Scientist: A lone tryptophan sits in the site this antibody Fv faces on BolA-like protein 2, from Laurasiatheria.

The target is: MELSAEYLREKLQRDLEAEHVEVEDTTPNRCASSFRVLVVSAKFEGKPLLQRHRLVNTCLAEELLHIHAFEQKTLTPEQWAREQQK

The starting design is: VH: QVQLVQSGAEVKKPGASVKVSCKASGYDLTYAVIHWVRQAPGQGLEWMGRIQYADGDAKYAPRLQDRVTMTRDTSTSTVYMELSSLRSEDTAVYYCARNSLDHTSYWGQGTTVTVSS VL: DVVMTQSPLSLPVTLGQPASISCKSSQSLLSKFGKNRLNWFQQRPGQSPRRLIYEASNRVSGVPDRFSGSGSGTDFTLKISRVEAEDVGVYYCMQDFFSPYTFGQGTRLEIK

Backbone model:
């Protein structure tokens, strides 16, 4: 099974209508896939952290079965804009 | 051996549509993202959009989004790009392309589309 | 759209000599994970493009080690340490950080 950062990025952008998505392949060796993601979506507005992460996990429910380690950062568009002004 | 083979050259009149096919062989497309890039004569490269093979989801460059449609047929391992309302400036070579996990890019051979009155 | 500006647009070079191509982006391509989403492609005459460099500095497998990429943020460089006859063609930088993905105008490398 060939899960790629490119595939995950595109799926998250579509399913969460994300303004911005970054995916990094963090697989330490040639072993099981590991990733970290940054997702910026208006769908996170007004939601606590646990709910935002649940939206991502639901989107990737099938893919997560084959991912060894998964880290995520979920931002609203406003939070993203503030980070870009640094 | 990974290969993307595209359909043959097309000559079209302004206002018509063209549909270019890109058939993949030699690898699993389950997680593939297929990009379309065009190149007008003597000009540089322009990204047109991409399609996610698994579910057929497509994303298009804003300049073209009103005229371009990308689809796929899982039974034939083929993706398609259709461009409507053709203009002379759409004359170009059209490429499909896919990336591997090691970042090697695989490109079709290109399809020449000529739009002339 | 992110504008990618290459220089020079025409690069005549003597066989065996080094070549250097600049690419500047209108916005930073440095991700929050510390990766520059900048690629270099080569298009030989009559052929489809092929990727040489990804993430600004990583060579794709099978690309000769005379090709190297450097830079970060908005300023990037592709270098060829010793130009060979097969290096003739057009070189493009391309960003895949912002949609739509955009290419530089291309740099035509020729042997003089």
């Amino acid at each position: 099974m060939e899960l790629s950062a490119e595939y995950l990025r595109e799926k998250l952008q579509r399913d969460l209508e994300a303004e911005h998505v970054e995916v990094e392949d963090t697989t330490p060796n040639r072993c099981a896939s590991s990733f970290r993601v940054l997702v910026v979506s208006a769908k996170f507005e007004g939601k606590p952290l646990l709910q935002r992460h649940r939206l991502v996990n639901t989107c990737l429910a099938e893919e997560l079965l084959h991912i060894h380690a998964f880290e995520q950062k979920t931002l609203t568009p406003e939070q993203w804009a503030r980070e870009q002004q640094k | 051996q990974v290969q993307l083979v595209q359909s043959g050259a097309e000559v079209k009149k302004p206002g018509a549509s063209v549909k270019v096919s890109c058939k993949a062989s030699g690898y699993d497309l389950t997680y593939a993202v297929i990009h379309w890039v065009r190149q007008a004569p003597g000009q540089g490269l322009e990204w047109m959009g991409r399609i996610q093979y698994a579910d057929g989801d497509a994303k298009y460059a804003p300049r073209l989004q009103d005229r371009v449609t990308m689809t796929r047929d899982t039974s034939t391992s083929t993706v398609y790009m259709e461009l409507s309302s053709l203009r002379s400036e759409d004359t170009a070579v059209y490429y499909c392309a896919r990336n591997s996990l090691d970042h090697t890019s695989y490109w079709g051979q290109g399809t020449t589309v000529t739009v002339s009155s | 759209d992110v504008v990618m500006t290459q220089s020079p647009l025409s690069l005549p070079v003597t066989l065996g000599q080094p070549a250097s191509i600049s690419c500047k982006s209108s916005q930073s391509l440095l991700s929050k994970f510390g990766k520059n989403r900048l690629n270099w492609f080569q298009q030989r005459p009559g052929q489809s493009p092929r990727r040489l460099i990804y993430e600004a500095s990583n060579r794709v497998s099978g690309v000769p080690d005379r090709f190297s990429g450097s830079g970060s943020g908005t300023d990037f460089t592709l270098k060829i340490s010793r130009v060979e006859a097969e290096d003739v063609g057009v070189y493009y930088c391309m960003q895949d950080f912002f949609s739509p993905y955009t290419f530089g105008q291309g740099t035509r490398l020729e042997i003089k």

Colleague: Numbering runs sequentially along each chain. Every structure and binding verdict here is computed, not measured.

Scientist: The first candidate has light F to N at position 33 and F to K at position 97. True or false: it would outperform the start?

Colleague: False, it is predicted to bind far worse. Light F33, in CDR-L1, lies across target strand residues E22 to E24 and R36 to L38, while light F97, in CDR-L3, meets target R9, H20 and E22. The candidate has no reliable pose. Losing aromatic packing may explain that, but neither change is isolated.

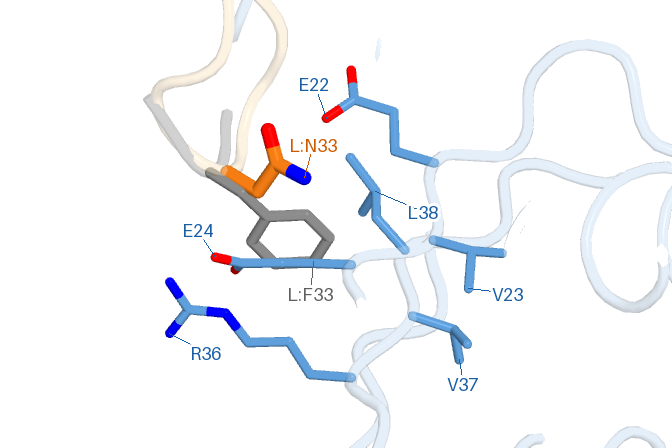
Light F to N at position 33, overlaid on the earlier pose, with the old side chain gray, the new one orange and target E22 to E24 and R36 to L38 blue. Throughout, dashed lines are the polar contacts of just the one model drawn; some don't hold up in repeat predictions, and the text doesn't count them.

Scientist: What happens to binding with heavy V to P at position 33 and light F to L at position 97?

Colleague: It likely goes down, so the start remains the running best. Heavy V33, in CDR-H1, rests against target helix residues E6 and E10. Proline might distort that loop, or leucine might replace the light chain's ring poorly, but the pose is too uncertain to tell.

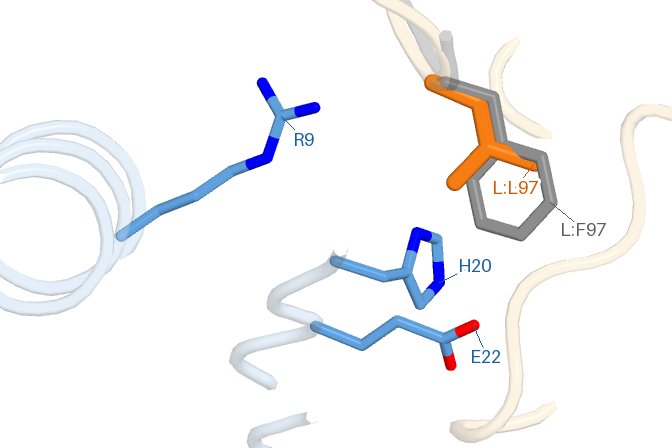
Light F to L at position 97, overlaid on the earlier pose, with target R9, H20 and E22.

Scientist: How does light K to Y at position 32 alter recognition?

Colleague: Predicted recognition improves greatly, making this the running best. The lysine's salt bridge to target E83 goes, while tyrosine keeps the backbone hydrogen bond to target E22, still touches L38 and W80, and adds K73. A ring probably suits that partly nonpolar patch, even though a few contacts elsewhere are lost.

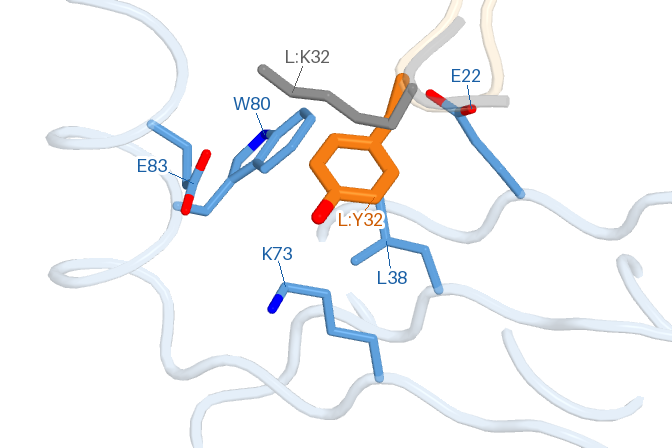
Light K to Y at position 32, with target E22, L38, K73, W80 and E83.

Scientist: True or false: heavy K to Y at position 59, with light S to R at position 31, would beat the running best?

Colleague: False, it is expected to underperform. Heavy K59, in CDR-H2, makes a salt bridge to target E10 and a hydrogen bond to Q13, and tyrosine keeps neither. Light R31 touches target E22 more than serine does, perhaps too little to compensate.

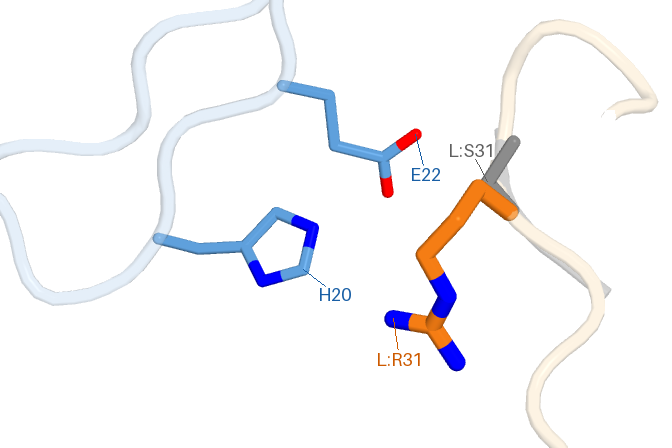
Light S to R at position 31, with target H20 and E22.

Scientist: What happens to binding with light F to Q at position 33?

Colleague: It likely falls sharply, and no dependable pose emerges. Polar glutamine presumably cannot replace the ring's packing across the target strands.

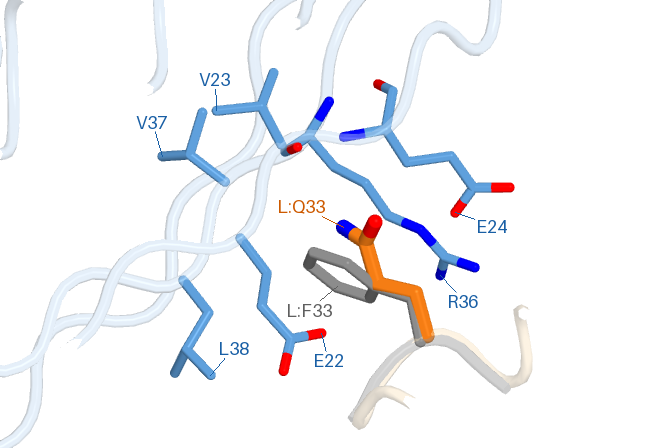
Light F to Q at position 33, overlaid on the earlier pose, with target E22 to E24 and R36 to L38.

Scientist: How does light F to I at position 33 alter recognition?

Colleague: Predicted recognition worsens greatly. Isoleucine holds target E22 and E24 but loses R36, V37 and L38. Being nonpolar seems insufficient without the shape to span both strands.

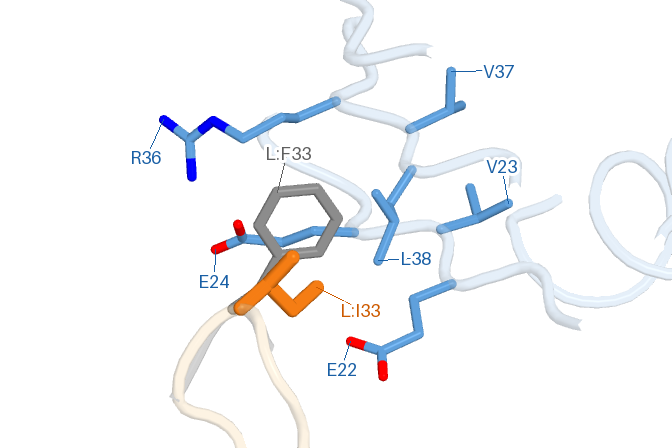
Light F to I at position 33, with target E22 to E24 and R36 to L38.

Scientist: True or false: light Y to F at position 32 would outperform the running best?

Colleague: False, they are predicted to tie, so tyrosine stays. Phenylalanine keeps the contacts with target E22, L38, K73 and W80 and also touches E83, suggesting that the ring matters more than the hydroxyl.

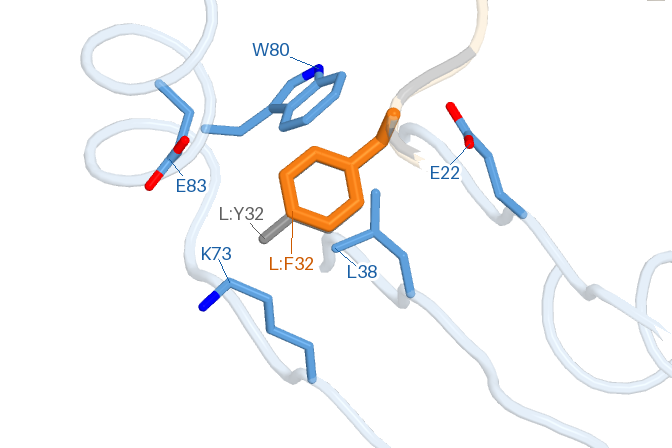
Light Y to F at position 32, with target E22, L38, K73, W80 and E83.

Scientist: What happens to binding with heavy L to K at position 101?

Colleague: It likely goes up, and the change is kept. In CDR-H3, leucine leans on target E2 and S4. Lysine gives up S4 but adds a backbone hydrogen bond to target E2, a salt bridge to D25 and a hydrogen bond to T27. A long, positive side chain appears to suit this acidic patch.

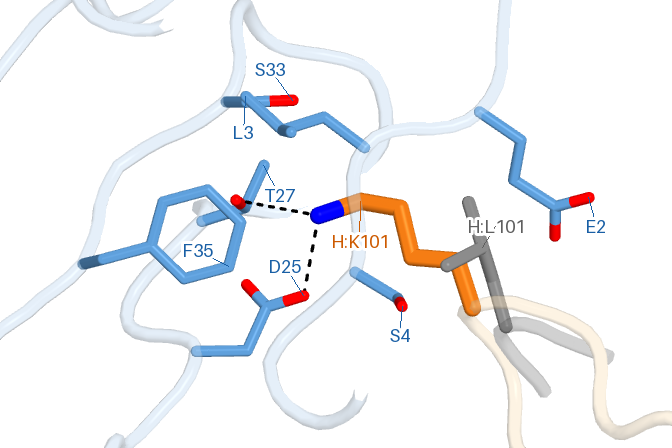
Heavy L to K at position 101, with target E2, S4, D25 and T27.

Scientist: How do heavy D to F at position 57 and light Y to L at position 32 alter recognition?

Colleague: Modelled recognition becomes much worse. Heavy F57 still touches target R14 but cannot form aspartate's salt bridge. Light L32 loses target K73, and light S31 loses its hydrogen bond to target E22. Either change could be responsible.

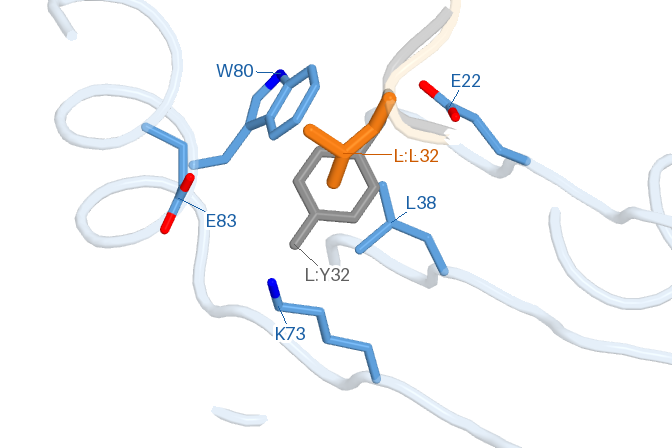
Light Y to L at position 32, with target E22, L38, K73, W80 and E83.

Scientist: True or false: heavy V to T at position 33, with light F to L at position 33, would beat the running best?

Colleague: False, a tie is predicted, and neither is kept. Threonine, close to valine in shape, still meets target E6. Leucine loses target E24, V37 and L38, but gains V23 and, unlike isoleucine, retains R36. Its shape may fit better than isoleucine's, though the paired change clouds the comparison.

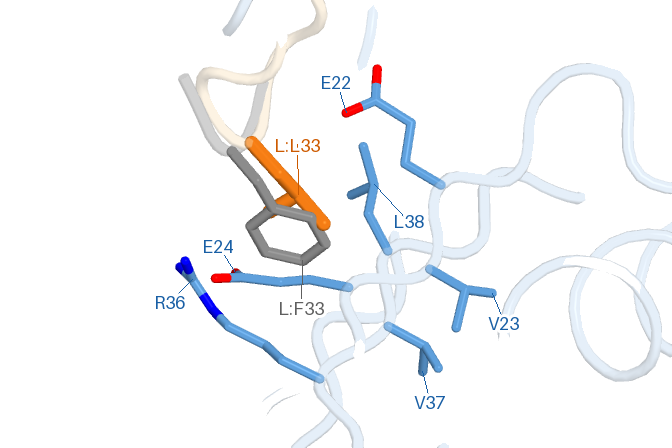
Light F to L at position 33, with target E22 to E24 and R36 to L38.

Scientist: What happens to binding with heavy A to K at position 54?

Colleague: It likely stays put, so alanine remains. Alanine has no lasting contact, whereas lysine forms salt bridges with target E62 and E63. Meanwhile heavy D57 loses its bridge to target R14, possibly cancelling the gain.

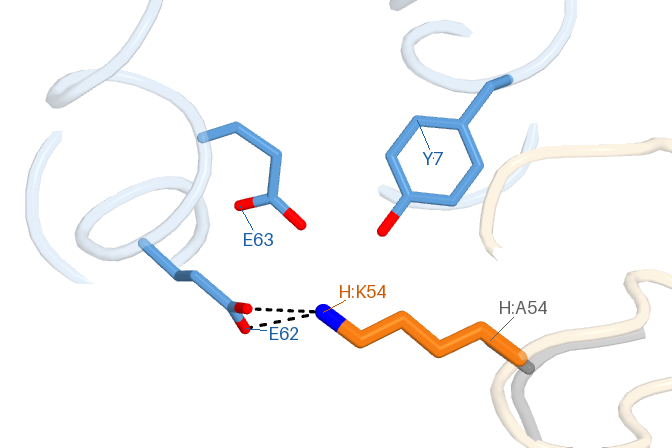
Heavy A to K at position 54, with target Y7, E62 and E63.

Scientist: How does heavy V to R at position 33 alter recognition?

Colleague: Predicted recognition deteriorates badly, with no trustworthy pose. Valine sits against target E6, and arginine is probably too bulky there despite its complementary charge.

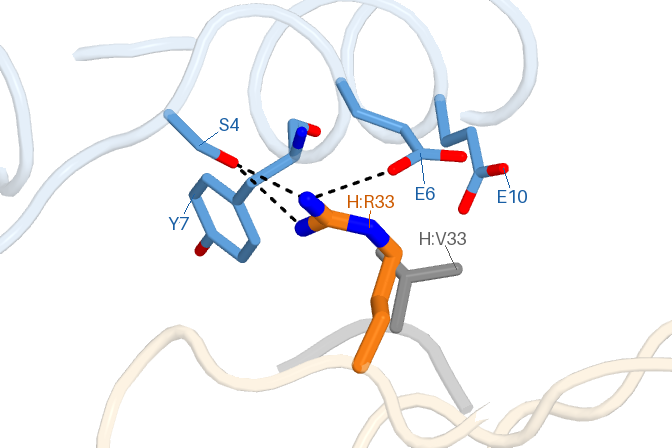
Heavy V to R at position 33, overlaid on the earlier pose, with target S4, E6, Y7 and E10.

Scientist: True or false: heavy R to H at position 98 would outperform the running best?

Colleague: False, they are expected to tie, and arginine stays. This CDR-H3 arginine has no stable target contact, and histidine's new touch on target M1 brings no evident benefit.

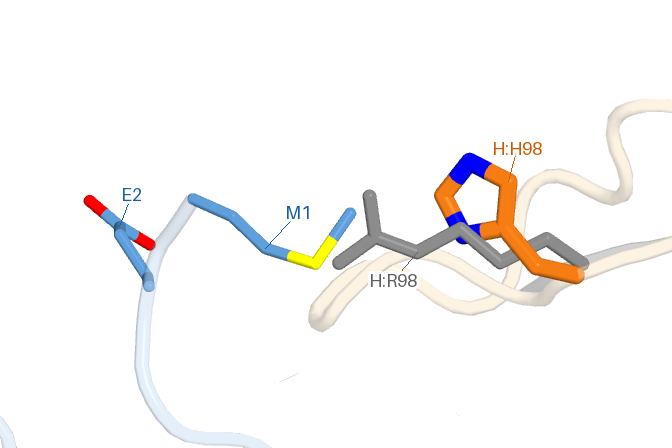
Heavy R to H at position 98, with target M1 and E2.

Scientist: What happens to binding with heavy Q to L at position 52 and heavy R to S at position 98?

Colleague: It likely rises, and both are carried forward. Heavy Q52 touches target Y7, whereas leucine lies against target E10. Heavy V33 picks up target Y7, and light D96 gains a backbone hydrogen bond to target R9. Serine, like arginine, makes no steady contact. The helix may sit more snugly, but neither change can take the credit alone.

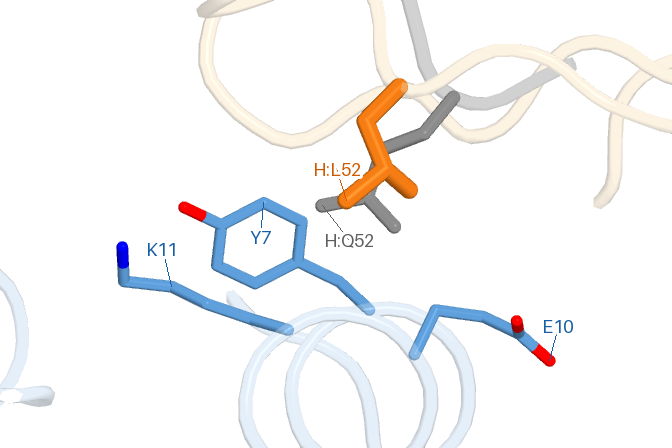
Heavy Q to L at position 52, with target Y7, E10 and K11.

Scientist: How does light Y to L at position 101 alter recognition?

Colleague: Predicted recognition is about unchanged, and tyrosine stays. Leucine forfeits this CDR-L3 residue's hydrogen bonds to target R9 and E10, so the contacts don't explain the tie.

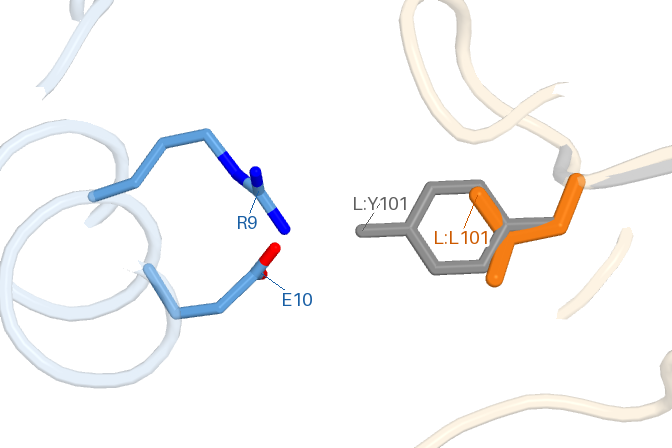
Light Y to L at position 101, with target R9 and E10.

Scientist: True or false: heavy D to L at position 55 would beat the running best?

Colleague: False, the prediction is a tie, so aspartate remains. Leucine trades the salt bridge with target R14 for packing against K11 and R14, whose long carbon chains may offer comparable support.

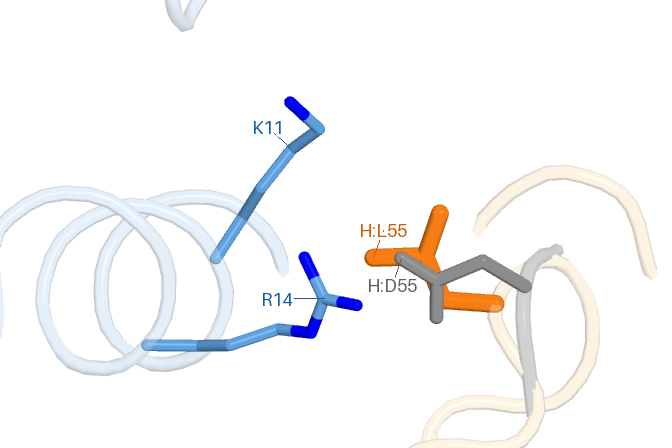
Heavy D to L at position 55, with target K11 and R14.

Scientist: Which design is best overall?

Colleague: The one with light Y32 and heavy L52, S98 and K101, which has a confident modelled interface and is predicted to bind far better than the start: VH: QVQLVQSGAEVKKPGASVKVSCKASGYDLTYAVIHWVRQAPGQGLEWMGRILYADGDAKYAPRLQDRVTMTRDTSTSTVYMELSSLRSEDTAVYYCASNSKDHTSYWGQGTTVTVSS VL: DVVMTQSPLSLPVTLGQPASISCKSSQSLLSYFGKNRLNWFQQRPGQSPRRLIYEASNRVSGVPDRFSGSGSGTDFTLKISRVEAEDVGVYYCMQDFFSPYTFGQGTRLEIK

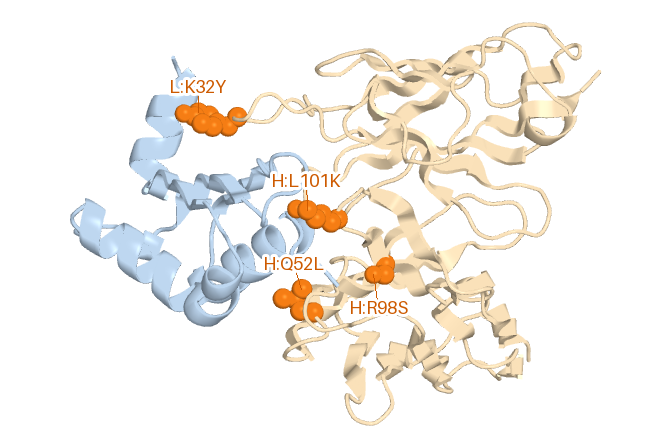
The final complex, with the target pale blue, the binder pale orange and side chains differing from the start as orange spheres.

Scientist: What does this target want from a binder?

Colleague: The predictions favor an aromatic ring at light 32, against target L38, K73 and W80, and phenylalanine, or possibly leucine, at light 33 across the strands. They favor lysine at heavy 101 near target D25, a compact valine or perhaps threonine at heavy 33, and heavy L52 together with S98. Heavy D57 and K59 look worth keeping opposite target R14 and E10, though that evidence comes from paired changes. The clearest things to avoid are glutamine or isoleucine at light 33 and arginine at heavy 33.